Our target was a DUF982 domain-containing protein from an unclassified Mesorhizobium.

Target sequence: MKSFTLDGKRHKIHPKIPLQQIRWLIGRQHVGTPDAEIEELIIARAKDWPRAAIDSAKKFALLCHRKNQNLVKEMRL

Starting nanobody, with each chain numbered sequentially: QLQLVESGGGLVQAGGSMRLSCAASRNIADAIMGWHRQAPGKQRELVAKIDGDIPGYADSVKGRFTISRDNTKNTVYLQMNSLKVEDTAVYYCAALDTRALSLYWGQGTQVTVSS

In silico complex, binder last:
């Protein structure tokens, strides 16, 4: 079972999910990007993925988005 | 992991100039780099950042401070001119690594501006 740690919490995730690629994709998004757009980025890239993999990837992407929003606050003028 | 090491701080008279350097342990071309400072009893504040080639500055330092980077040396600079006593602080280099979704900090370098 694949897992990742974010902010000290451990999360299970579908083994097919390319975690590093999702992190990099989300890291390039504007911090104000709505959650729905983040989910659509995942759906567009999840061609032929099982539903469980899509759901897991969306959760991971939103968690990364939240982390990025918090980190970017330190770089706000 | 990304390590950041600041250098160049010290004592300078008001009106003087000083250049800070921040050496990164690996490539920083994709990172948003910044300089923060913390004066005694105050909260740490961002004074300058650079995203790609685009700099940004806090109002308190505009026209006096210039941030730049040399990606061939993995180094970020802060040129500080027309220094004021209120610029006295510990200055920290920060890197927001968009690939790792991580914010890295240096150890800080003291800048003391005497009147």
């Amino acid at each position: 079972m694949k897992s990742f740690t974010l902010d000290g919490k451990r999360h299970k995730i579908h083994p097919k999910i390319p975690l590093q690629q999702i992190r990099w994709l989300i890291g390039r998004q504007h911090v104000g990007t709505p959650d729905a757009e983040i989910e659509e980025l995942i759906i567009a890239r999840a061609k032929d993925w099982p539903r469980a993999a899509i759901d897991s990837a969306k959760k991971f992407a939103l968690l990364c988005h939240r982390k990025n929003q918090n980190l970017v606050k330190e770089m706000r003028l | 992991q990304l390590q950041l090491v600041e250098s160049g701080g010290g004592l300078v008279q008001a009106g003087g100039s000083m250049r800070l350097s921040c050496a990164a342990s690996r490539n920083i071309a994709d990172a948003i780099m910044g300089w923060h400072r913390q004066a005694p009893g105050k909260q740490r504040e961002l004074v300058a950042k650079i995203d790609g080639d685009i700099p940004g500055y806090a109002d308190s330092v505009k026209g006096r401070f210039t941030i730049s980077r040399d990606n061939t040396k993995n180094t970020v600079y802060l040129q500080m001119n027309s220094l004021k006593v209120e610029d006295t602080a510990v200055y920290y280099c920060a890197a927001l690594d968009t690939r790792a979704l991580s914010l890295y900090w240096g150890q800080g370098t003291q800048v003391t501006v005497s009147s």

Every structure here was modeled, and every binding outcome is a prediction drawn from those models rather than a measurement.

## Round 1: T98L/A100R

The prediction for T98L/A100R, both in the binder's CDR3 loop, put its effect on binding as favorable. T98 had rested against target G27, whereas leucine lay against target N68 and hydrogen-bonded to it through its backbone. A100 had grazed target R23, and arginine found no lasting partner. Binder R99 also picked up target G27. The contacts pointed toward position 98, but we cannot divide the credit. Both mutations entered the baseline, our best design so far.

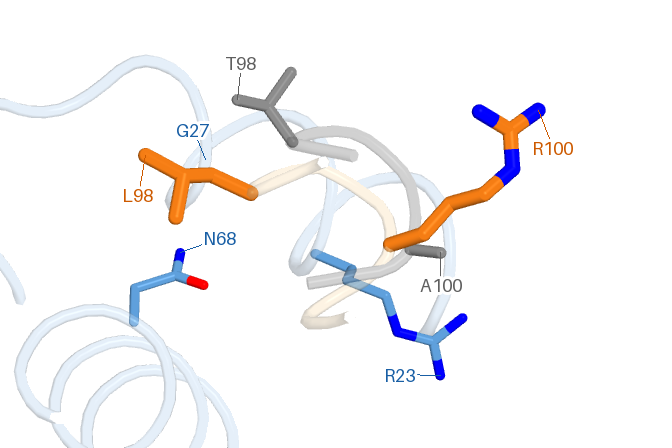
T98L/A100R near target R23, G27 and N68, with old side chains in gray, new ones in orange and target residues in blue. Only one of the repeated predictions is pictured each time, with dashes for its possible hydrogen bonds; the text goes by what most predictions agree on, which may be fewer bonds.

## Round 2: L98K

Under L98K, interaction with the target was predicted to be favored. Lysine gave up leucine's contacts with target N68 to lie against target G27 and hydrogen-bond to its backbone. Along the loop, binder R99 gained a backbone hydrogen bond to target Q20 and no longer sat near the like charge of target R28. Although some other contacts were lost, the loop as a whole may have been better seated. K98 joined the baseline.

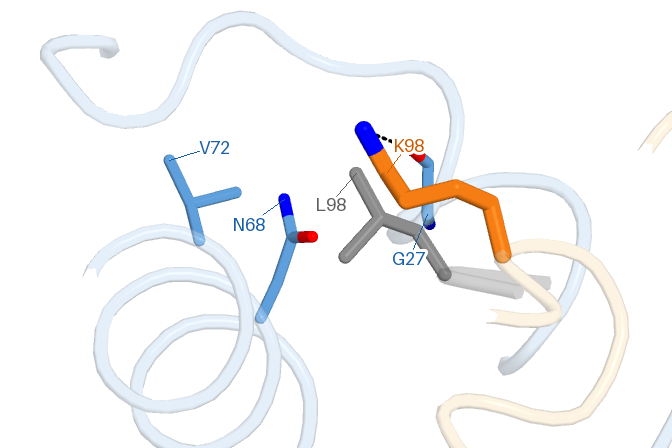
L98K beside target G27, N68 and V72.

## Round 3: K49V/K98Y

K49V/K98Y, compared with the baseline, was predicted to reduce affinity sharply. Binder K49, in CDR2, had touched target M75 and L77 and hydrogen-bonded to the M75 backbone, much as binder K98 did at target G27. The variant could not be placed reliably on the target. Losing both lysine bonds was a plausible cause, but there were no new contacts to check. The baseline stood.

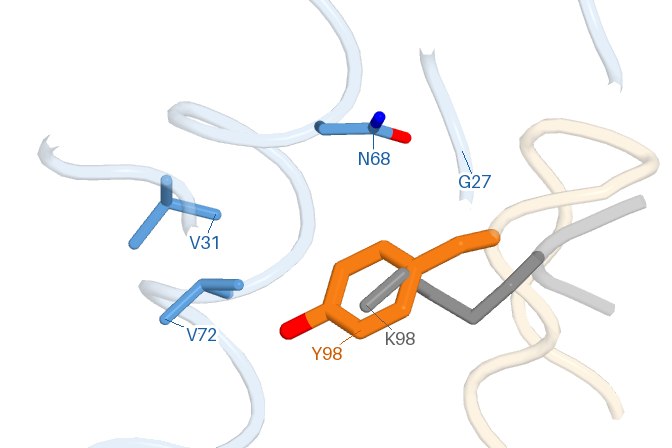
K98Y with target G27, V31, N68 and V72.

## Round 4: D51E/K98L

For D51E/K98L, the computed effect on binding was strongly unfavorable. Binder position 51, in CDR2, had no stable contact with either acid in place. Leucine at 98 touched target G27 and N68, but the hydrogen bond to G27 vanished, as did the one from binder R99 to target Q20. That echoed round 2 in reverse, though D51E may have added an indirect cost. Neither mutation was kept.

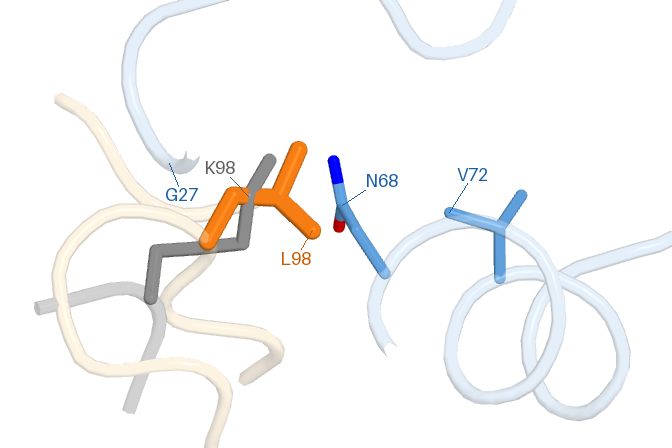
K98L among target G27, N68 and V72.

## Round 5: R99G/L101V

With R99G/L101V, the modeled interaction was favored. Glycine shed arginine's contact with target W24 but kept the bond to target Q20, which needed only a backbone. Valine retained target R23, C64 and N68 and exchanged L71 for K67. Notice that binder K98 lost its hydrogen bond to target G27, so the contacts alone did not explain the gain. Perhaps smaller residues let the loop settle more easily. This pair became part of the baseline.

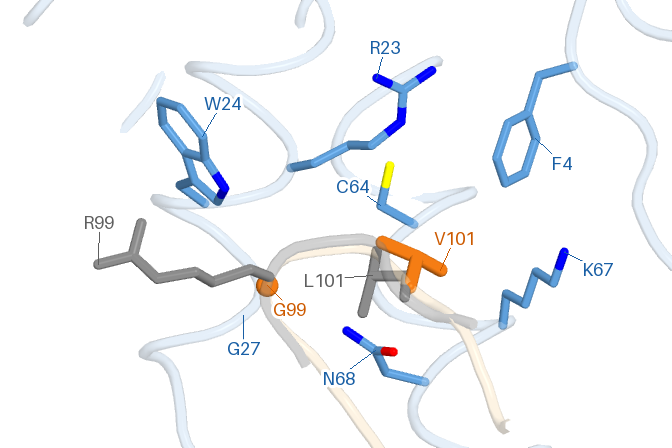
R99G/L101V with target R23, W24, C64, K67 and N68.

## Round 6: K98L/V101P

Relative to that baseline, K98L/V101P was expected to lower affinity greatly. Leucine added target N68 and V72 to the contact with G27, while proline lost valine's contact with target R23. The backbone bond from binder G99 to target Q20 gave way to one from binder R100 to R23. Proline restricts the backbone and may have bent the loop, though it was not tested alone. The pair was dropped.

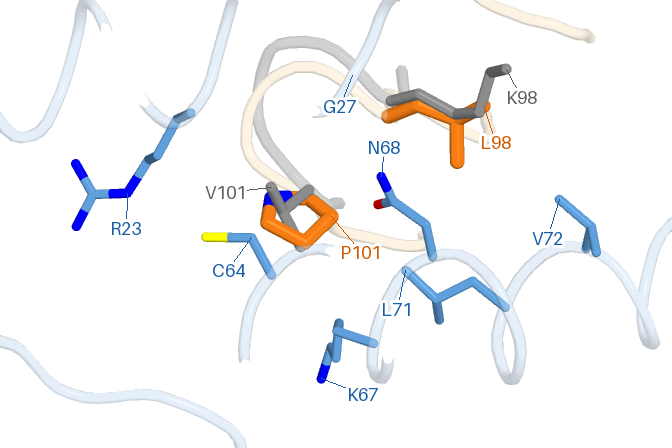
K98L/V101P near target R23, G27, C64, K67, N68 and V72.

## Round 7: V101S/S102R

The predicted effect of V101S/S102R on binding was unfavorable. Serine at 101 hydrogen-bonded to target N68 and, through its backbone, to target K67, but no longer nestled against R23, C64 or N68. Binder position 102 only brushed target L71 before and after, and binder L103 lost its hold on L71. The new polar bonds apparently did not repay the lost packing, and the baseline stayed.

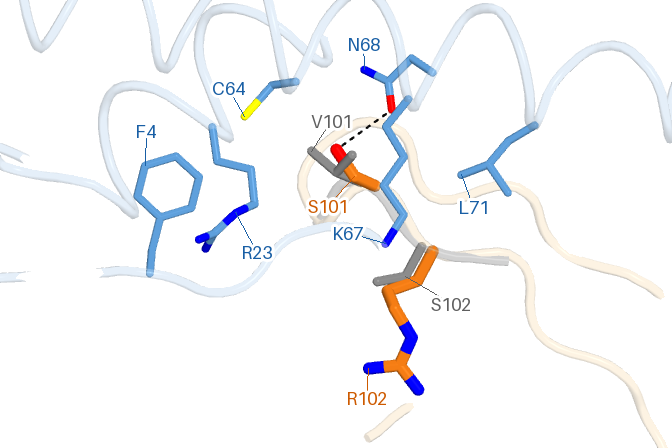
V101S/S102R alongside target R23, C64, K67, N68 and L71.

## Round 8: V101F

Under V101F alone, interaction was predicted to be strongly disfavored. Phenylalanine kept all of valine's partners and even reached target F4. But look at the rest of the binder: despite some new contacts, framework H36 lost its hydrogen bond to the target E74 backbone, G99 lost target Q20, and L103 lost target L71. The ring probably could not fit without disturbing those anchors. Valine remained.

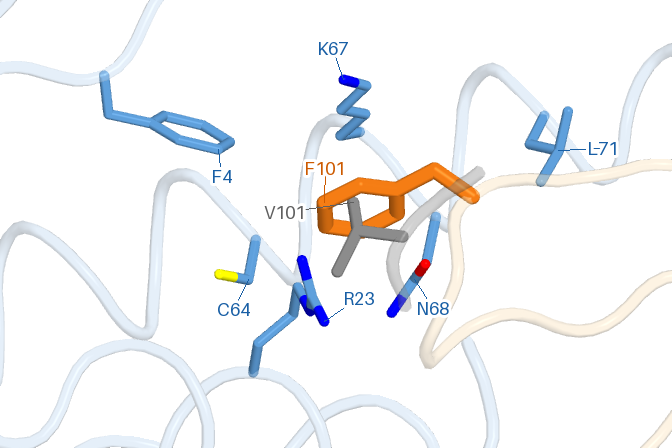
V101F surrounded by target F4, R23, C64, K67, N68 and L71.

## Round 9: G34A/S102R

G34A/S102R, set against the baseline, was predicted to weaken affinity considerably. Binder position 34, in CDR1, still only skimmed target M75, as 102 did target L71. Yet the whole binder shifted. Its H36 switched backbone partners from target E74 to M75, its K49 lost the bond to M75, and its G99 lost target Q20. Even an added methyl might have crowded the interface, although arginine could have shared the blame. Both were discarded.

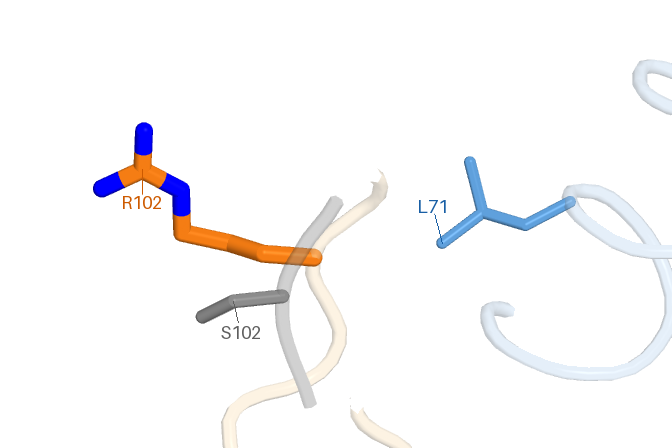
S102R next to target L71.

## Round 10: G56Y/L103D

The prediction for G56Y/L103D showed a strongly unfavorable effect on binding. Binder G56, in CDR2, had scarcely met target L77, while binder L103 had leaned on target L71 and E74. No trustworthy arrangement of the complex emerged. Aspartate would have replaced a hydrophobic contact with a negative charge near E74, a likely liability, but the bulky tyrosine could also have mattered. The baseline was unchanged.

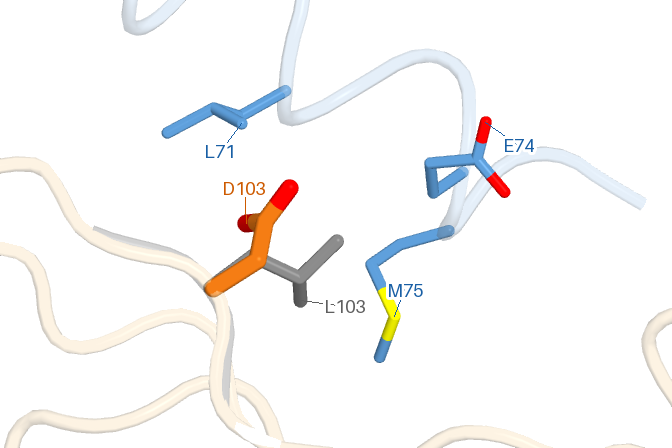
L103D near target L71, E74 and M75, with the variant overlaid on the earlier design's pose.

## Round 11: V101Q

With V101Q, the computed interaction was heavily disfavored. Of valine's target partners, R23, C64, K67 and N68, glutamine held only K67, and binder L103 came away from target L71. Because this mutation came alone, we can infer that a long, flexible polar side chain suited the site poorly. It was not carried forward.

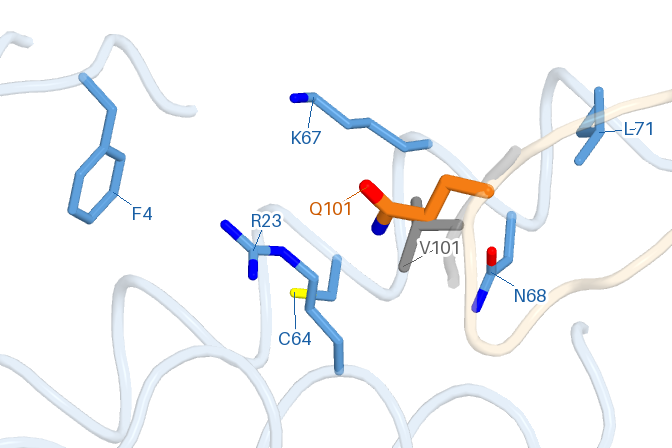
V101Q with target R23, C64, K67, N68 and L71.

## Round 12: Y57M/V101S

Y57M/V101S was expected to reduce affinity relative to the baseline. Binder position 57, in CDR2, stayed at the fringe of target L77. Serine repeated its trade from round 7, gaining hydrogen bonds to target K67 and N68 while surrendering most of valine's packing. Seeing the same result with two different companions made serine the likelier cause. Neither mutation was retained.

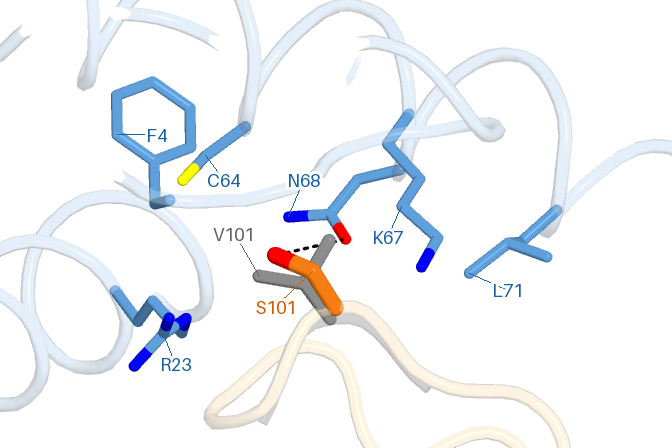
V101S beside target R23, C64, K67 and N68.

## Round 13: Y57L/L103Y

For Y57L/L103Y, the modeled effect on binding was roughly null. Position 57 again made only glancing contact with target L77. Tyrosine at 103 preserved leucine's contacts with target L71 and E74 and added M75. There seemed to be room for a ring here, but the extra contact brought no evident benefit, so the baseline held.

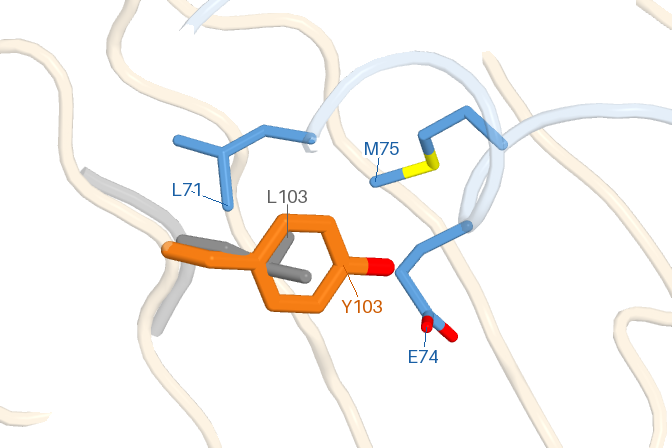
L103Y against target L71, E74 and M75.

## Round 14: G34V/K98T

Under G34V/K98T, interaction with the target was predicted to be severely disfavored. Binder G34 had been just within reach of target M75, and binder K98 had rested on target G27. The variant's placement was too uncertain to read contacts from. Threonine at 98 had been accommodated in the starting design, so added bulk at 34 was the more natural suspect, though unproven. The pair was set aside.

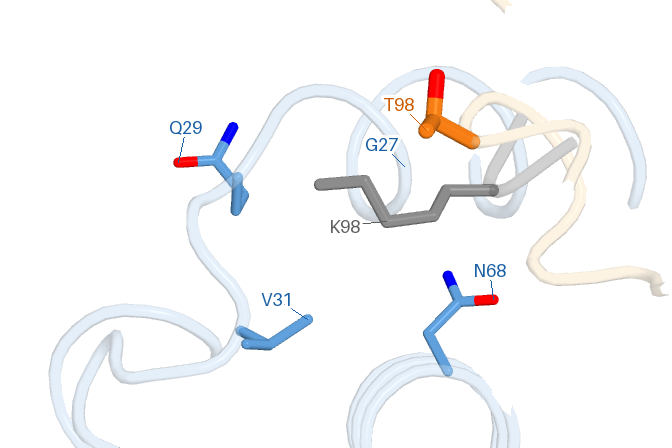
K98T near target G27, Q29, V31 and N68, with the variant superimposed on the earlier design's pose.

## Round 15: K49F

K49F, compared with the baseline, was predicted to lessen affinity. Phenylalanine could not supply lysine's hydrogen bond to the target M75 backbone, and it left M75 and L77 for target R76. The binder shifted, and its framework L46 also lost M75 and L77. Binder H36 and L103 gained contact with M75, apparently without making up the difference. Lysine stayed, its amino group probably helping to position the target's tail.

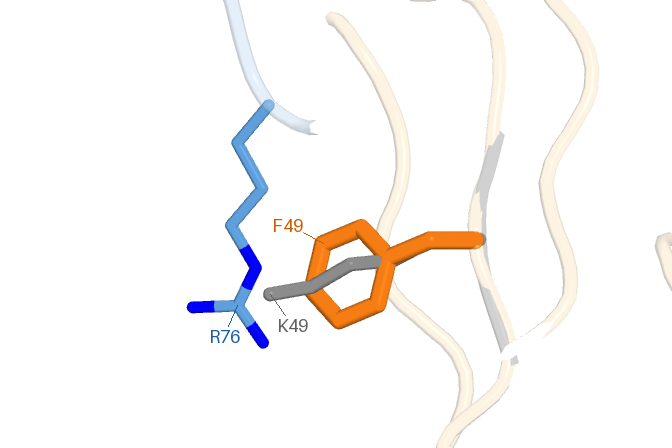
K49F beside target R76, with the old binder overlaid on the new pose.

## Round 16: K98D/S102V

The computed effect of K98D/S102V on binding was highly unfavorable. Binder K98 had contacted target G27, binder S102 had hardly reached target L71, and the variant gave no dependable pose. A short, negatively charged aspartate might sit poorly by the G27 backbone carbonyl, but that was conjecture, and valine's part was unknown. The baseline carried on.

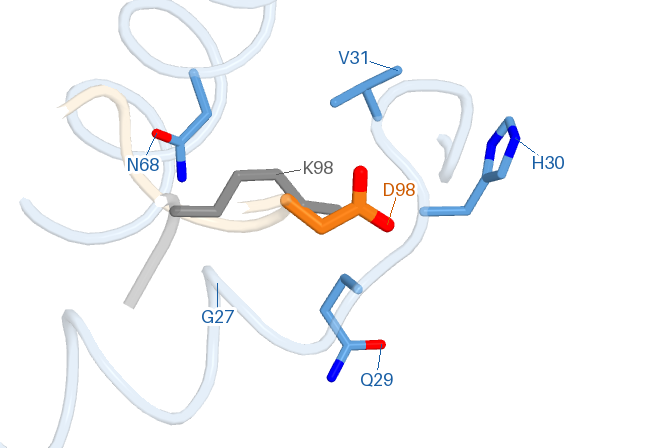
K98D near target G27, Q29, H30, V31 and N68, with the variant placed on the earlier design's pose.

## Round 17: K98L/V101T

With K98L/V101T, interaction was predicted to be favored. Where lysine had touched only target G27, leucine spanned G27, N68 and V72 and formed a backbone hydrogen bond to N68. Threonine, shaped like valine but carrying a hydroxyl, kept target C64 and K67 while releasing R23 and N68. Remember that lysine had beaten leucine in round 2, so context seemed to matter. Perhaps threonine left N68 freer to meet binder L98. Both mutations entered the baseline.

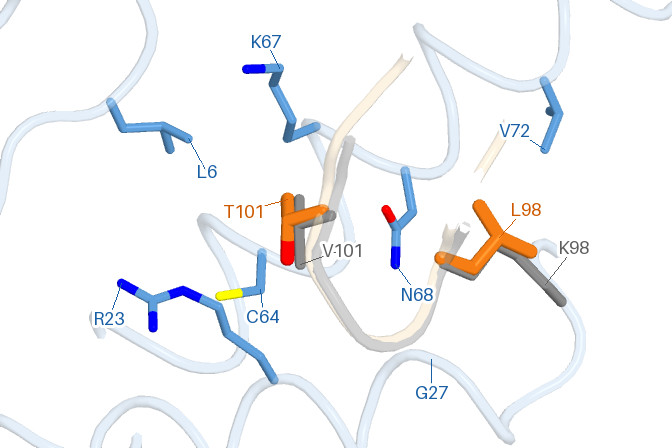
K98L/V101T among target R23, G27, C64, K67, N68 and V72.

## Round 18: A94T/T101I

Against the new baseline, A94T/T101I was expected to cut affinity steeply. Binder position 94, at the base of CDR3, remained marginal to target M75. Isoleucine regained target R23 and N68, but binder G99 lost its bond to target Q20, and binder L46 lost target R76. Extra bulk at either position may have unsettled those contacts. Neither mutation survived.

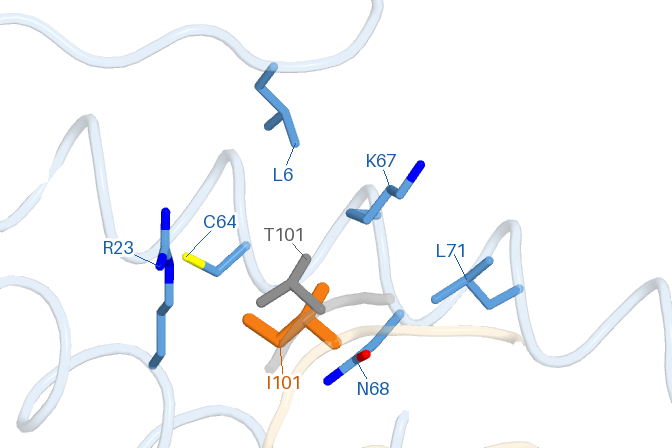
T101I with target R23, C64, K67 and N68.

## Round 19: A94H/G99Y

The prediction for A94H/G99Y put its effect on binding as strongly unfavorable. Histidine pressed against target M75, which alanine had only grazed. Tyrosine kept the backbone bond to target Q20 and added W24, G27 and R28. Meanwhile, binder H36 lost its bond to target E74, binder L46 lost target R76, and binder L98 lost G27. The larger side chains seemed to gain contacts at the expense of established ones, and the baseline stood.

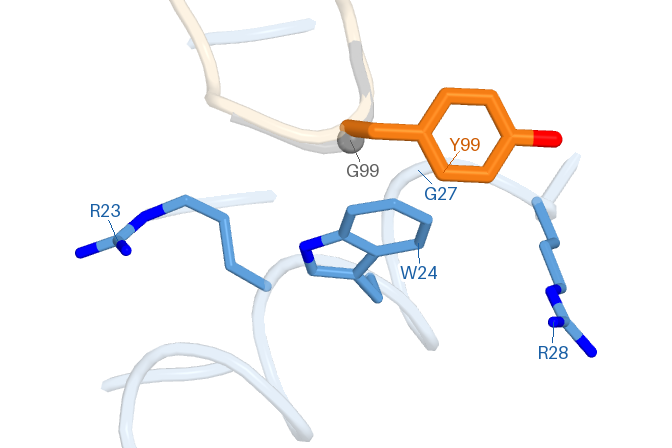
G99Y alongside target R23, W24, G27 and R28.

## What the predictions favored

The best design overall came from round 17. It carried T98L/R99G/A100R/L101T relative to the start and was predicted to bind far better, with a confidently modeled interface.

Final sequence: QLQLVESGGGLVQAGGSMRLSCAASRNIADAIMGWHRQAPGKQRELVAKIDGDIPGYADSVKGRFTISRDNTKNTVYLQMNSLKVEDTAVYYCAALDLGRTSLYWGQGTQVTVSS

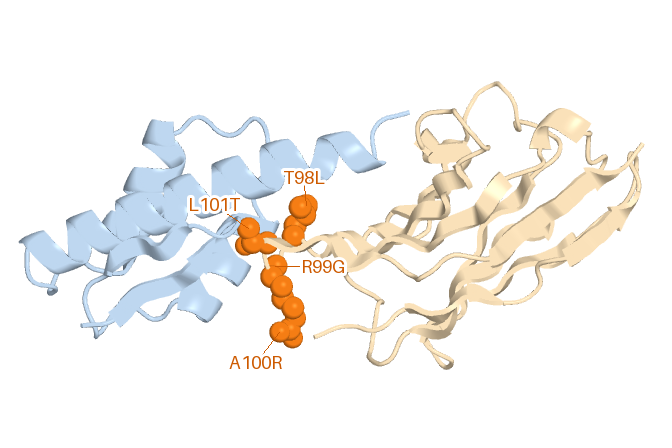
The whole final complex, with the target in pale blue, the binder in pale orange and side chains that differ from the start as orange spheres.

So what did this target want? Around its C-terminal end, the predictions favored hydrophobic packing secured by polar bonds. Binder L46 covered target M75, R76 and L77, and binder L96 covered target L71, V72 and M75. Binder H36 and K49 hydrogen-bonded to the backbones of target E74 and M75, respectively, while binder R44 formed a salt bridge with E74. Of these positions only 49 was varied, and lysine was preferred. At binder 103, leucine or tyrosine appeared acceptable.

In the middle of CDR3, the predictions favored a compact, branched residue at 101, either threonine paired with leucine at 98 or, less strongly, valine paired with lysine. Glycine sufficed at 99, where the backbone supplied the bond to target Q20.

They argued against phenylalanine or glutamine at binder 101 and phenylalanine at 49. With less certainty, since these mutations came in pairs, they also disfavored serine, proline or isoleucine at 101, aspartate at 98 or 103, and added bulk at 34 or 94. Above all, they favored side chains that fitted their own site while leaving the rest of the interface seated.